# A nanobody against an ASCH domain protein

The surface this nanobody covers, on an ASCH domain-containing protein from Actinotalea, includes a short strand with exposed backbone, a lysine-bearing loop, and a helix carrying leucines and a glutamate.

Target sequence: MTSDARSRPVAPHDEATARRMWDEYVAAHPGLPAEEPVVDHFGDSAGLADELLDLVLHGPKRATAALVVEFVESGEPLPRLGSHWVACDGDGGPRAILRSTELRLEVVFERFAVVWPPEHADGTEHADGGASGSTS

Starting nanobody: QVQLQESGGGLVQAGGSLRLSCAGSGRISDFDAVAWFRQAPGKEREFVSSIIISDGTTVYRDSVKGRFTIARDNAANAVYLQMNSLKPEDTAVYYCAAMDQRTDELYWGQGTQVTVSS

In silico complex, binder last:
Amino acid sequence: MTSDARSRPVAPHDEATARRMWDEYVAAHPGLPAEEPVVDHFGDSAGLADELLDLVLHGPKRATAALVVEFVESGEPLPRLGSHWVACDGDGGPRAILRSTELRLEVVFERFAVVWPPEHADGTEHADGGASGSTS
Amino acid sequence: QVQLQESGGGLVQAGGSLRLSCAGSGRISDFDAVAWFRQAPGKEREFVSSIIISDGTTVYRDSVKGRFTIARDNAANAVYLQMNSLKPEDTAVYYCAAMDQRTDELYWGQGTQVTVSS
């Protein structure tokens, strides 16, 4: 029997809710690029998606599919640096908008900041690359 | 404590094949991605290939595309790098690296030597 959350696939993403969440974020941040976000999830099961997203919202997780780089080459824009994605939970529900803050060329490794919703947003004044810990 | 270990290196004639394996004390599903790097004597370490564990997406350095294949082996709890059509310029110590998807900690293996003779 494999009906528990850790073996269950992530439900289809709620694209309409993701769009509304994105529109709220854009309205609050005039001057954002016109790029549309990717809607995606962490992990490969509903339970893992929930667990990893919980670490993003309530814990220290700030990287995915990437080498963790303690330093960033300053001033060089990467092709996807500053791009956004909407992170969904295991039920396909959008829960946060993440912004890429560091990418390494030739690998799919990313560090990110939580930029929306406001109650989970990183930092006080600098919600972009290089920032660590928002409230300490 | 997670430790990564490479295996499968050795000496091979140009045009030959080798298969490297990267395994650790933990489960491969604990990682976001696994990547291979290599370092030849007197040169900087360079990226070779990577795989995203969750969806199987792969990336290759241009010079190895079509010759090297990275893949996950769930039965062996490992990631392998199949290296075909080897050239002397592929001679290097090969390292695997992986990041724990929960802690974002980065781990490296100790390396395995690949020597391609002409």

All structures and binding effects described here come from computation, not measurement. Numbering runs sequentially along each chain rather than following an antibody scheme.

At the start, the binder's CDR3 loop supplies most contacts, running from the target's E51, L52 and L55 to its K61–T64 stretch, while D32 in CDR1 holds the target's A65. Every replacement is in the binder, and each variant is compared with the parent sequence, the best design so far.

## 1. D32E, S54D, V59T and D104S

Together, these replacements are predicted to be unfavorable. D32 loses its defined place against the target's A65 because the variant cannot be positioned reliably. In CDR2, S54 only grazes the target's D44 and V59 has no steady partner. The parent's D104, in CDR3, forms a salt bridge with the target's K61 and hydrogen bonds to the R62 and A63 backbone. Serine cannot supply that charge, a plausible but unisolated cause. The parent is kept.

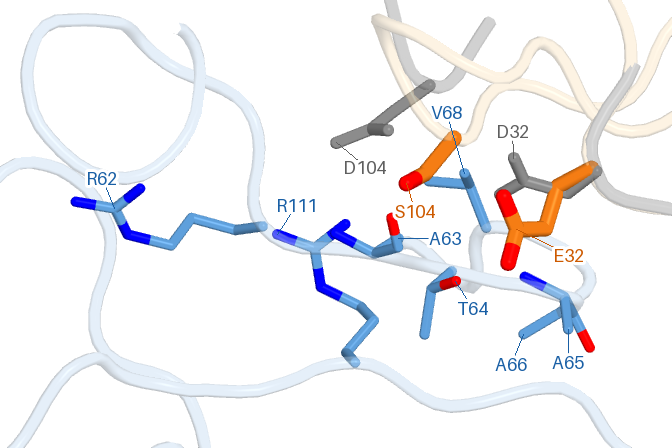
D104S and D32E on the earlier pose near target R62–A66, with old side chains gray, new ones orange and target residues blue. Each close-up shows one of several predicted models, with close polar atoms joined by dashes; a bond that most other predictions lack is treated as absent in the text.

## 2. A33F

A33F probably makes a worse binder and is dropped. The parent's alanine, in CDR1, just brushes the target's A65. The variant has no dependable bound position, so the surrounding interface may not accommodate a ring as it stands.

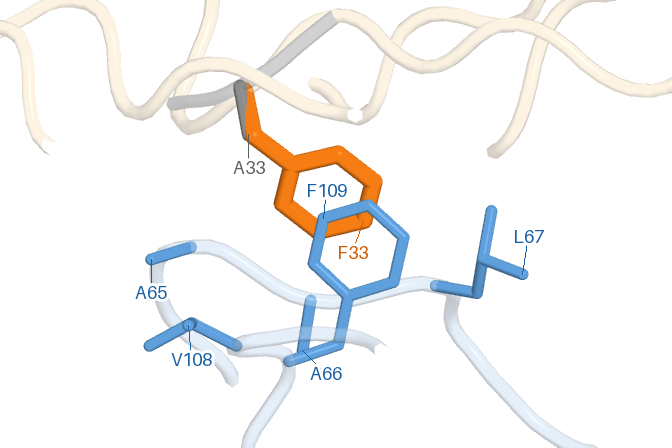
A33F overlaid on the earlier pose beside target A65, A66, L67 and F109.

## 3. Q101S

Q101S is predicted to underperform the parent, which stays. In CDR3, Q101 lies against the target's L52 and hydrogen bonds through its own backbone to K61. Serine retains a backbone but has less reach, so lost leucine contact may explain why no clear complex emerges.

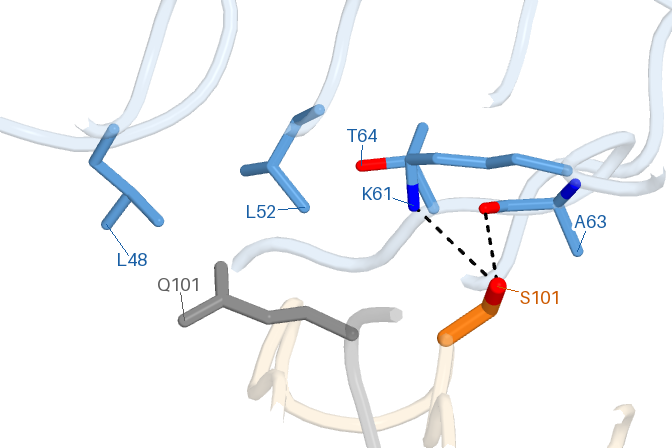
Q101S near target L52, K61 and A63.

## 4. S54N

With S54N, predicted affinity rises. Where serine only skims the target's D44, asparagine rests against both G43 and D44, and the binder shifts position. A longer, uncharged polar side chain plausibly suits this acidic loop. The variant becomes the parent sequence.

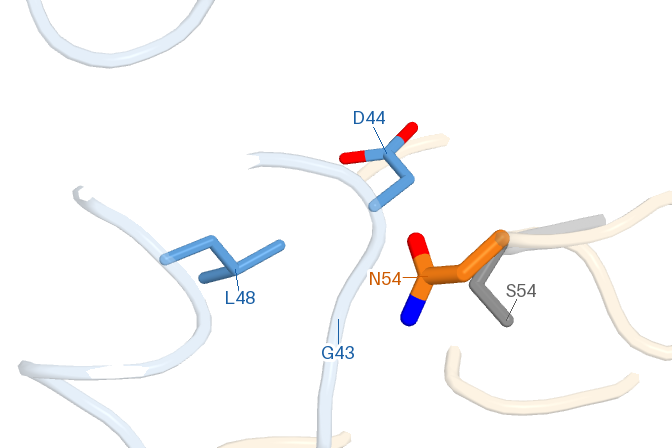
S54N beside target G43, D44 and L48.

## 5. M99F

M99F produces a large predicted loss in binding and is discarded. In CDR3, the flexible methionine fits against the target's A63, T64 and F109. Phenylalanine leaves the docking uncertain, perhaps because a rigid ring adapts less readily to the present arrangement.

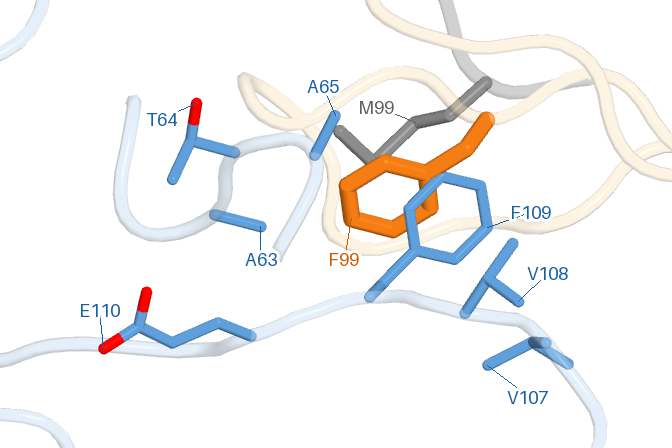
M99F overlaid on the earlier pose near target A63, T64, A65 and F109.

## 6. I52K

In the I52K variant, modelled recognition is far poorer. The parent's I52, in CDR2, contacts the target's A65, whereas the lysine variant finds no convincing placement. Putting a charge at a nonpolar contact is likely costly unless it can reach a partner. The parent is unchanged.

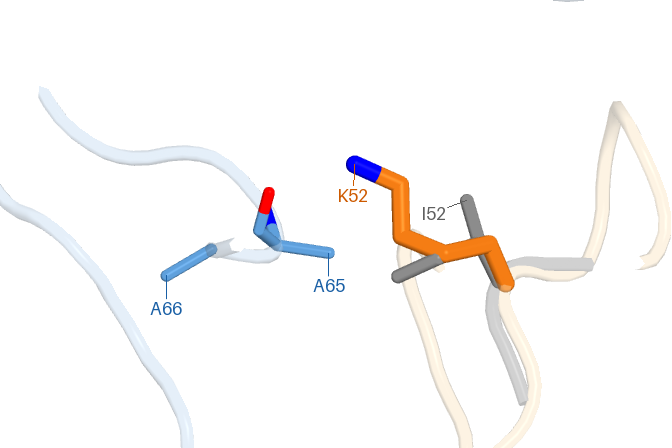
I52K overlaid on the earlier pose next to target A65 and A66.

## 7. N54L

N54L is computed to be unfavorable. Leucine touches the target's G43 and D44 just as asparagine does, and the binder's V59 even gains contact with the target's V69. The contacts therefore do not explain the loss, although a hydrocarbon may be a poorer neighbor for aspartate than an amide. N54 stays.

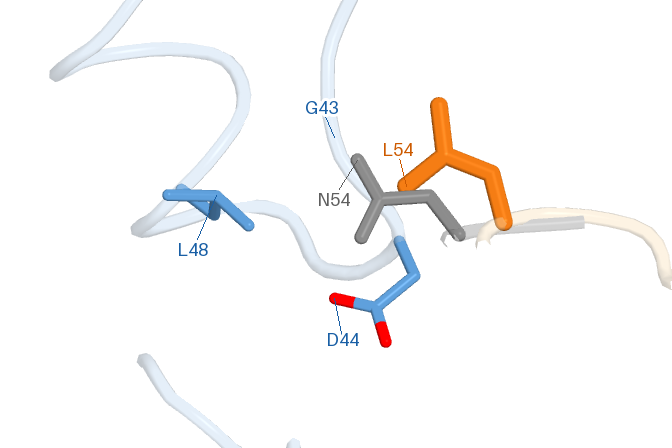
N54L beside target G43, D44 and L48.

## 8. V59P

V59P probably gives a better binder. In the current parent, V59 lies against the target's E70. Proline meets V69 instead, and the backbone of the binder's framework residue F47 gains a hydrogen bond to the target's E106. Either the nonpolar pairing or the new bond could account for the gain. P59 is carried forward alongside N54.

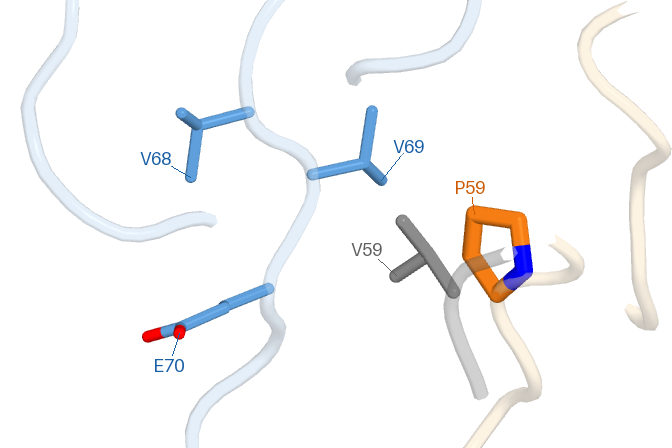
V59P near target V68, V69 and E70.

## 9. A33D, N54F, R102Y and L106F

This set is predicted to fall far below the parent, which is retained. There, A33 touches the target's F109 and N54 its G43. In CDR3, R102 forms a salt bridge with the target's E51 and leans on L55, while L106 meets the target's L105. No trustworthy complex remains. Removing the salt bridge and placing an acid beside F109 are both possible causes.

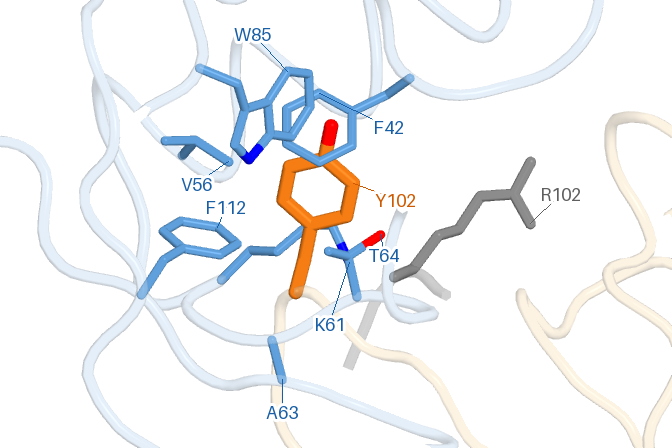
R102Y overlaid on the earlier pose near target V56, K61, A63 and T64.

## 10. N54D, P59G, Q101K and R102K

With these replacements, predicted affinity falls sharply, and the parent stands. The variant cannot be docked with confidence. Aspartate adds negative charge near the target's D44, glycine removes the side chain that meets V69, and K101 adds positive charge near K61. K102 preserves the charge that pairs with E51, though not arginine's shape. These effects cannot be separated.

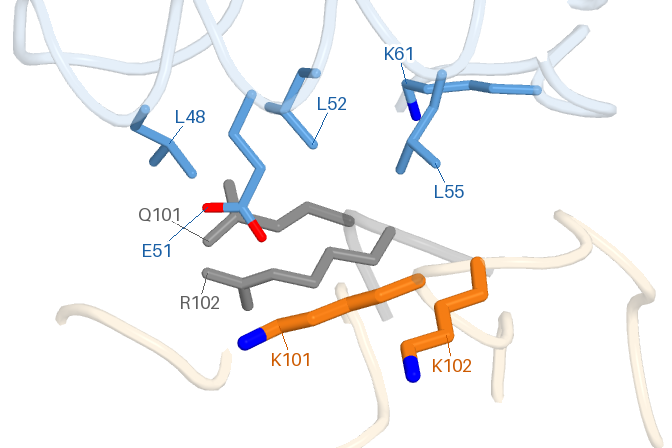
R102K and Q101K near target E51, L52, L55 and K61.

## 11. M99F

Introduced into the parent that now carries P59, M99F again produces a large predicted loss. Methionine's contacts with the target's A63, T64 and F109 give way to an unresolved binding position. P59 evidently does not rescue the ring, and M99 is kept.

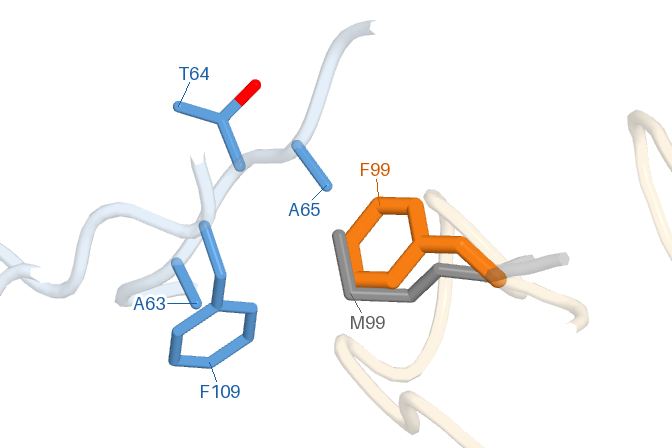
M99F beside target A63, T64, A65 and F109.

## 12. D32E, N54S, M99L and R102L

Modelled recognition is far poorer in this variant, which is set aside. The parent's D32 touches the target's T64, A65 and F109 and hydrogen bonds to the A65 backbone. The variant lengthens that side chain, shortens the one facing G43, puts a branched residue at 99 and removes the charge paired with E51. Its placement is unreliable, and no single cause is identifiable.

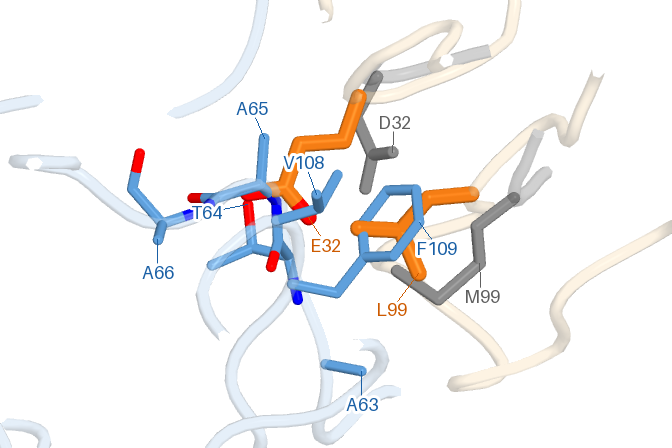
D32E and M99L overlaid on the earlier pose near target A63–A66 and F109.

## 13. A33F

On the current parent, A33F is predicted to be unfavorable and is not adopted. Alanine touches the target's F109, but phenylalanine lands against P60 and K61, with the binder docked differently. This suggests that the ring, introduced alone, disrupts the existing fit.

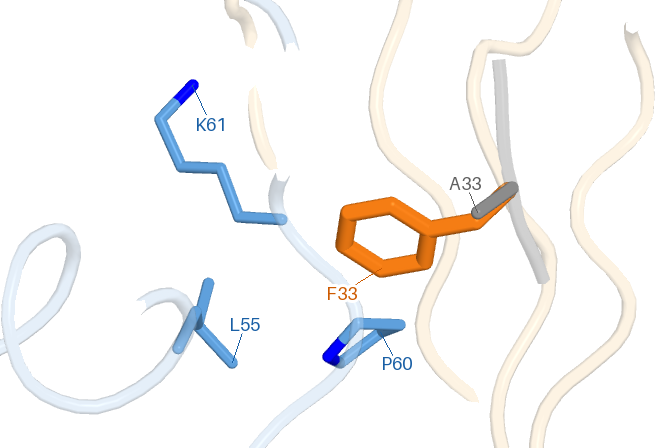
A33F near target L55, P60 and K61, with the old binder laid onto the new pose.

## 14. A33F, I52K, P59F and M99F

This combination probably makes a far better binder, and it becomes the parent sequence. The nanobody shifts on the target. F33 lies against the target's A65 and L67, where alanine met F109. K52 trades isoleucine's A65 contact for a salt bridge with E70. F59 extends from V69 to E70 and E73, and F99 covers T64, A65 and F109, giving up A63.

Elsewhere, the binder's A35 and F37 reach the target's L67, and its R45 forms a salt bridge with E106. The binder's D32 loses its hold on A65, and F47 its hydrogen bond to E106.

A33F, I52K and M99F each fared worse alone. Together with P59F, they appear to support a shifted fit in which the rings find nonpolar surface and the lysine finds an acid. No one replacement can take the credit.

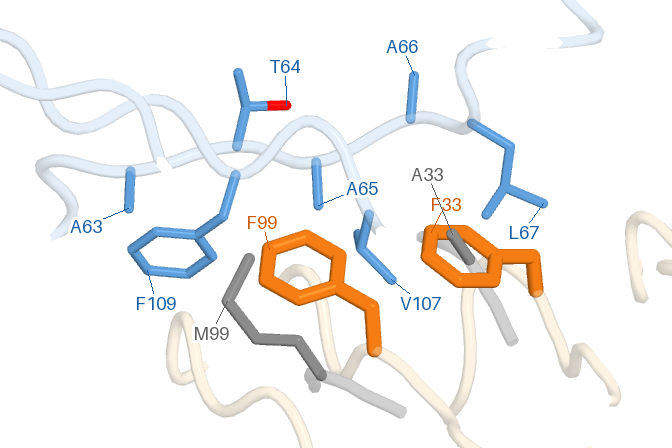
M99F and A33F beside target T64, A65, L67 and F109.

## 15. F59L

F59L is predicted to roughly match the parent, so F59 stays. Leucine keeps the contact with the target's V69 but does not reach E70 or E73. The ring's additional contacts thus seem to contribute little.

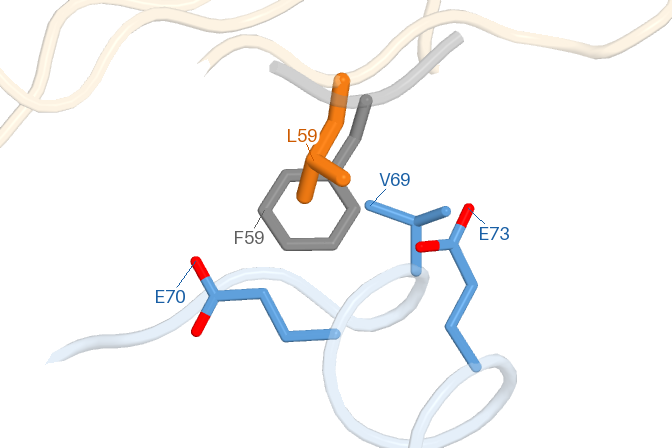
F59L near target V69, E70 and E73.

## 16. F59K

With F59K, predicted affinity holds about steady. Lysine touches the target's V69 and forms a salt bridge with E73, but the E70 contact disappears, and the binder's F47 leaves the target's L67. Gains and losses may cancel, and an exposed salt bridge often adds little. The parent is kept.

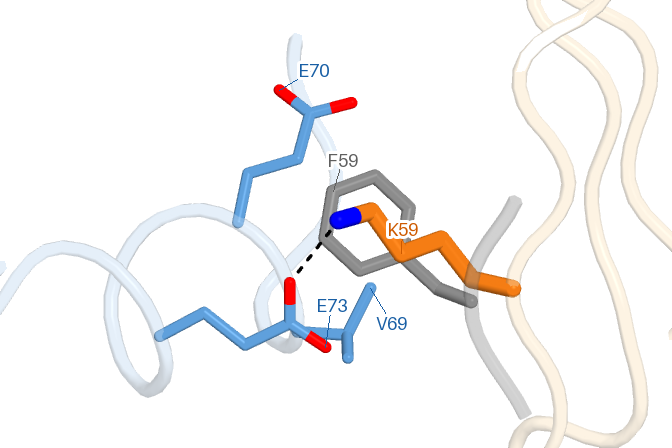
F59K near target V69, E70 and E73.

## 17. D32Y, K52Y, F59V and R102L

These replacements produce a predicted loss in binding and are not retained. Y32 hydrogen bonds to the target's E70, whereas D32 only grazes A65. Y52 also hydrogen bonds to E70 and touches L67, but the salt bridge is gone. V59 reaches only V69, and L102 lies against E51 and L52 without arginine's charge. The binder's F33 gains the target's A66, while its F47 loses V69. The new contacts may not repay the lost salt bridges, though this variant cannot establish that.

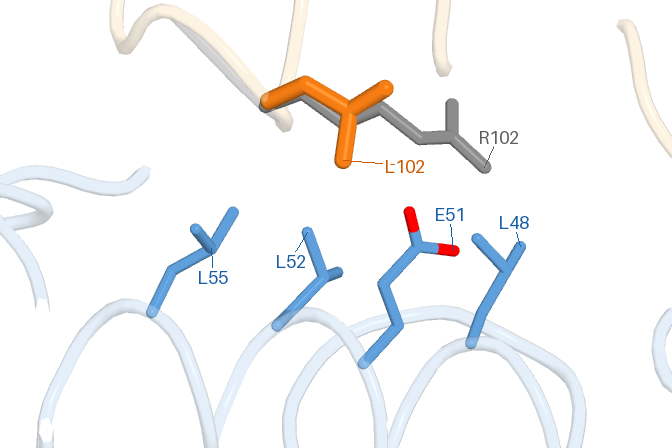
R102L beside target L48, E51, L52 and L55.

## 18. F33L, S50N, D55Q and D104V

In this variant, modelled recognition is far poorer, with no settled binding position. F33L removes the ring against the target's A65 and L67. In CDR2, S50N enlarges a residue that skims L67, and D55Q removes a negative charge near the target's D44, which might be expected to help. D104V eliminates the carboxylate that engages K61 and the adjoining backbone, making it a likely but unproven cause. The parent stands.

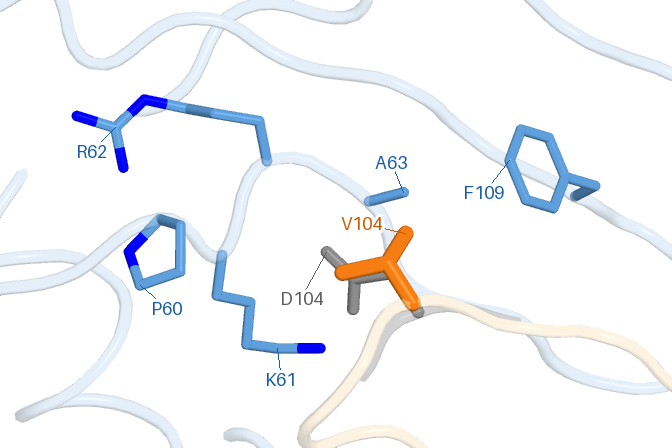
D104V near target K61, R62 and A63.

## What this target wants from a binder

The best design is variant 14, predicted to bind far better than the start and with a confidently modelled interface. It carries A33F, I52K, S54N, V59F and M99F.

Final sequence: QVQLQESGGGLVQAGGSLRLSCAGSGRISDFDFVAWFRQAPGKEREFVSSIKINDGTTFYRDSVKGRFTIARDNAANAVYLQMNSLKPEDTAVYYCAAFDQRTDELYWGQGTQVTVSS

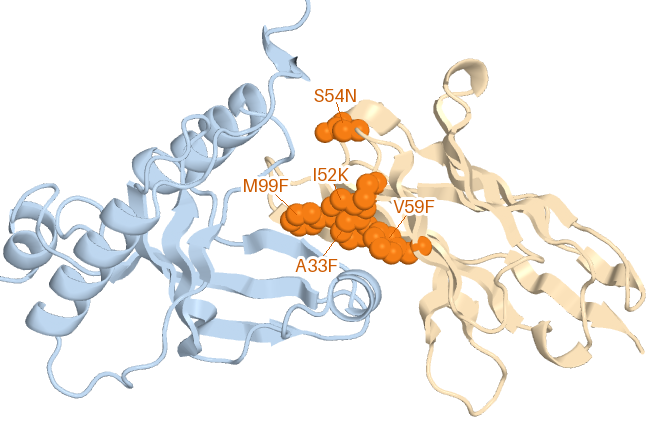
The final complex, with the target pale blue, the binder pale orange and side chains that differ from the start as orange spheres.

The predictions favor a nonpolar center with charged partners around it. The binder's F33 and F99 cover the target's T64, A65, L67 and F109, supported by framework residues F37 and F47 at L67. Around them, the binder's K52, R45 and R102 pair with the target's E70, E106 and E51, and its D104 engages K61 and the neighboring backbone. Every variant altering R102 or D104 fares worse, although always alongside other replacements.

Binder position 101 favors glutamine over serine against the target's L52. Position 54 favors asparagine, which hydrogen bonds to the target's D44 in the final design, over serine or leucine. Position 59 is tolerant: phenylalanine, leucine and lysine all reach the target's V69 and perform similarly.

The predictions argue against stripping the paired charges, and against introducing F33, K52 or F99 singly into the earlier interface. Those residues are favored only as part of the combination that includes F59.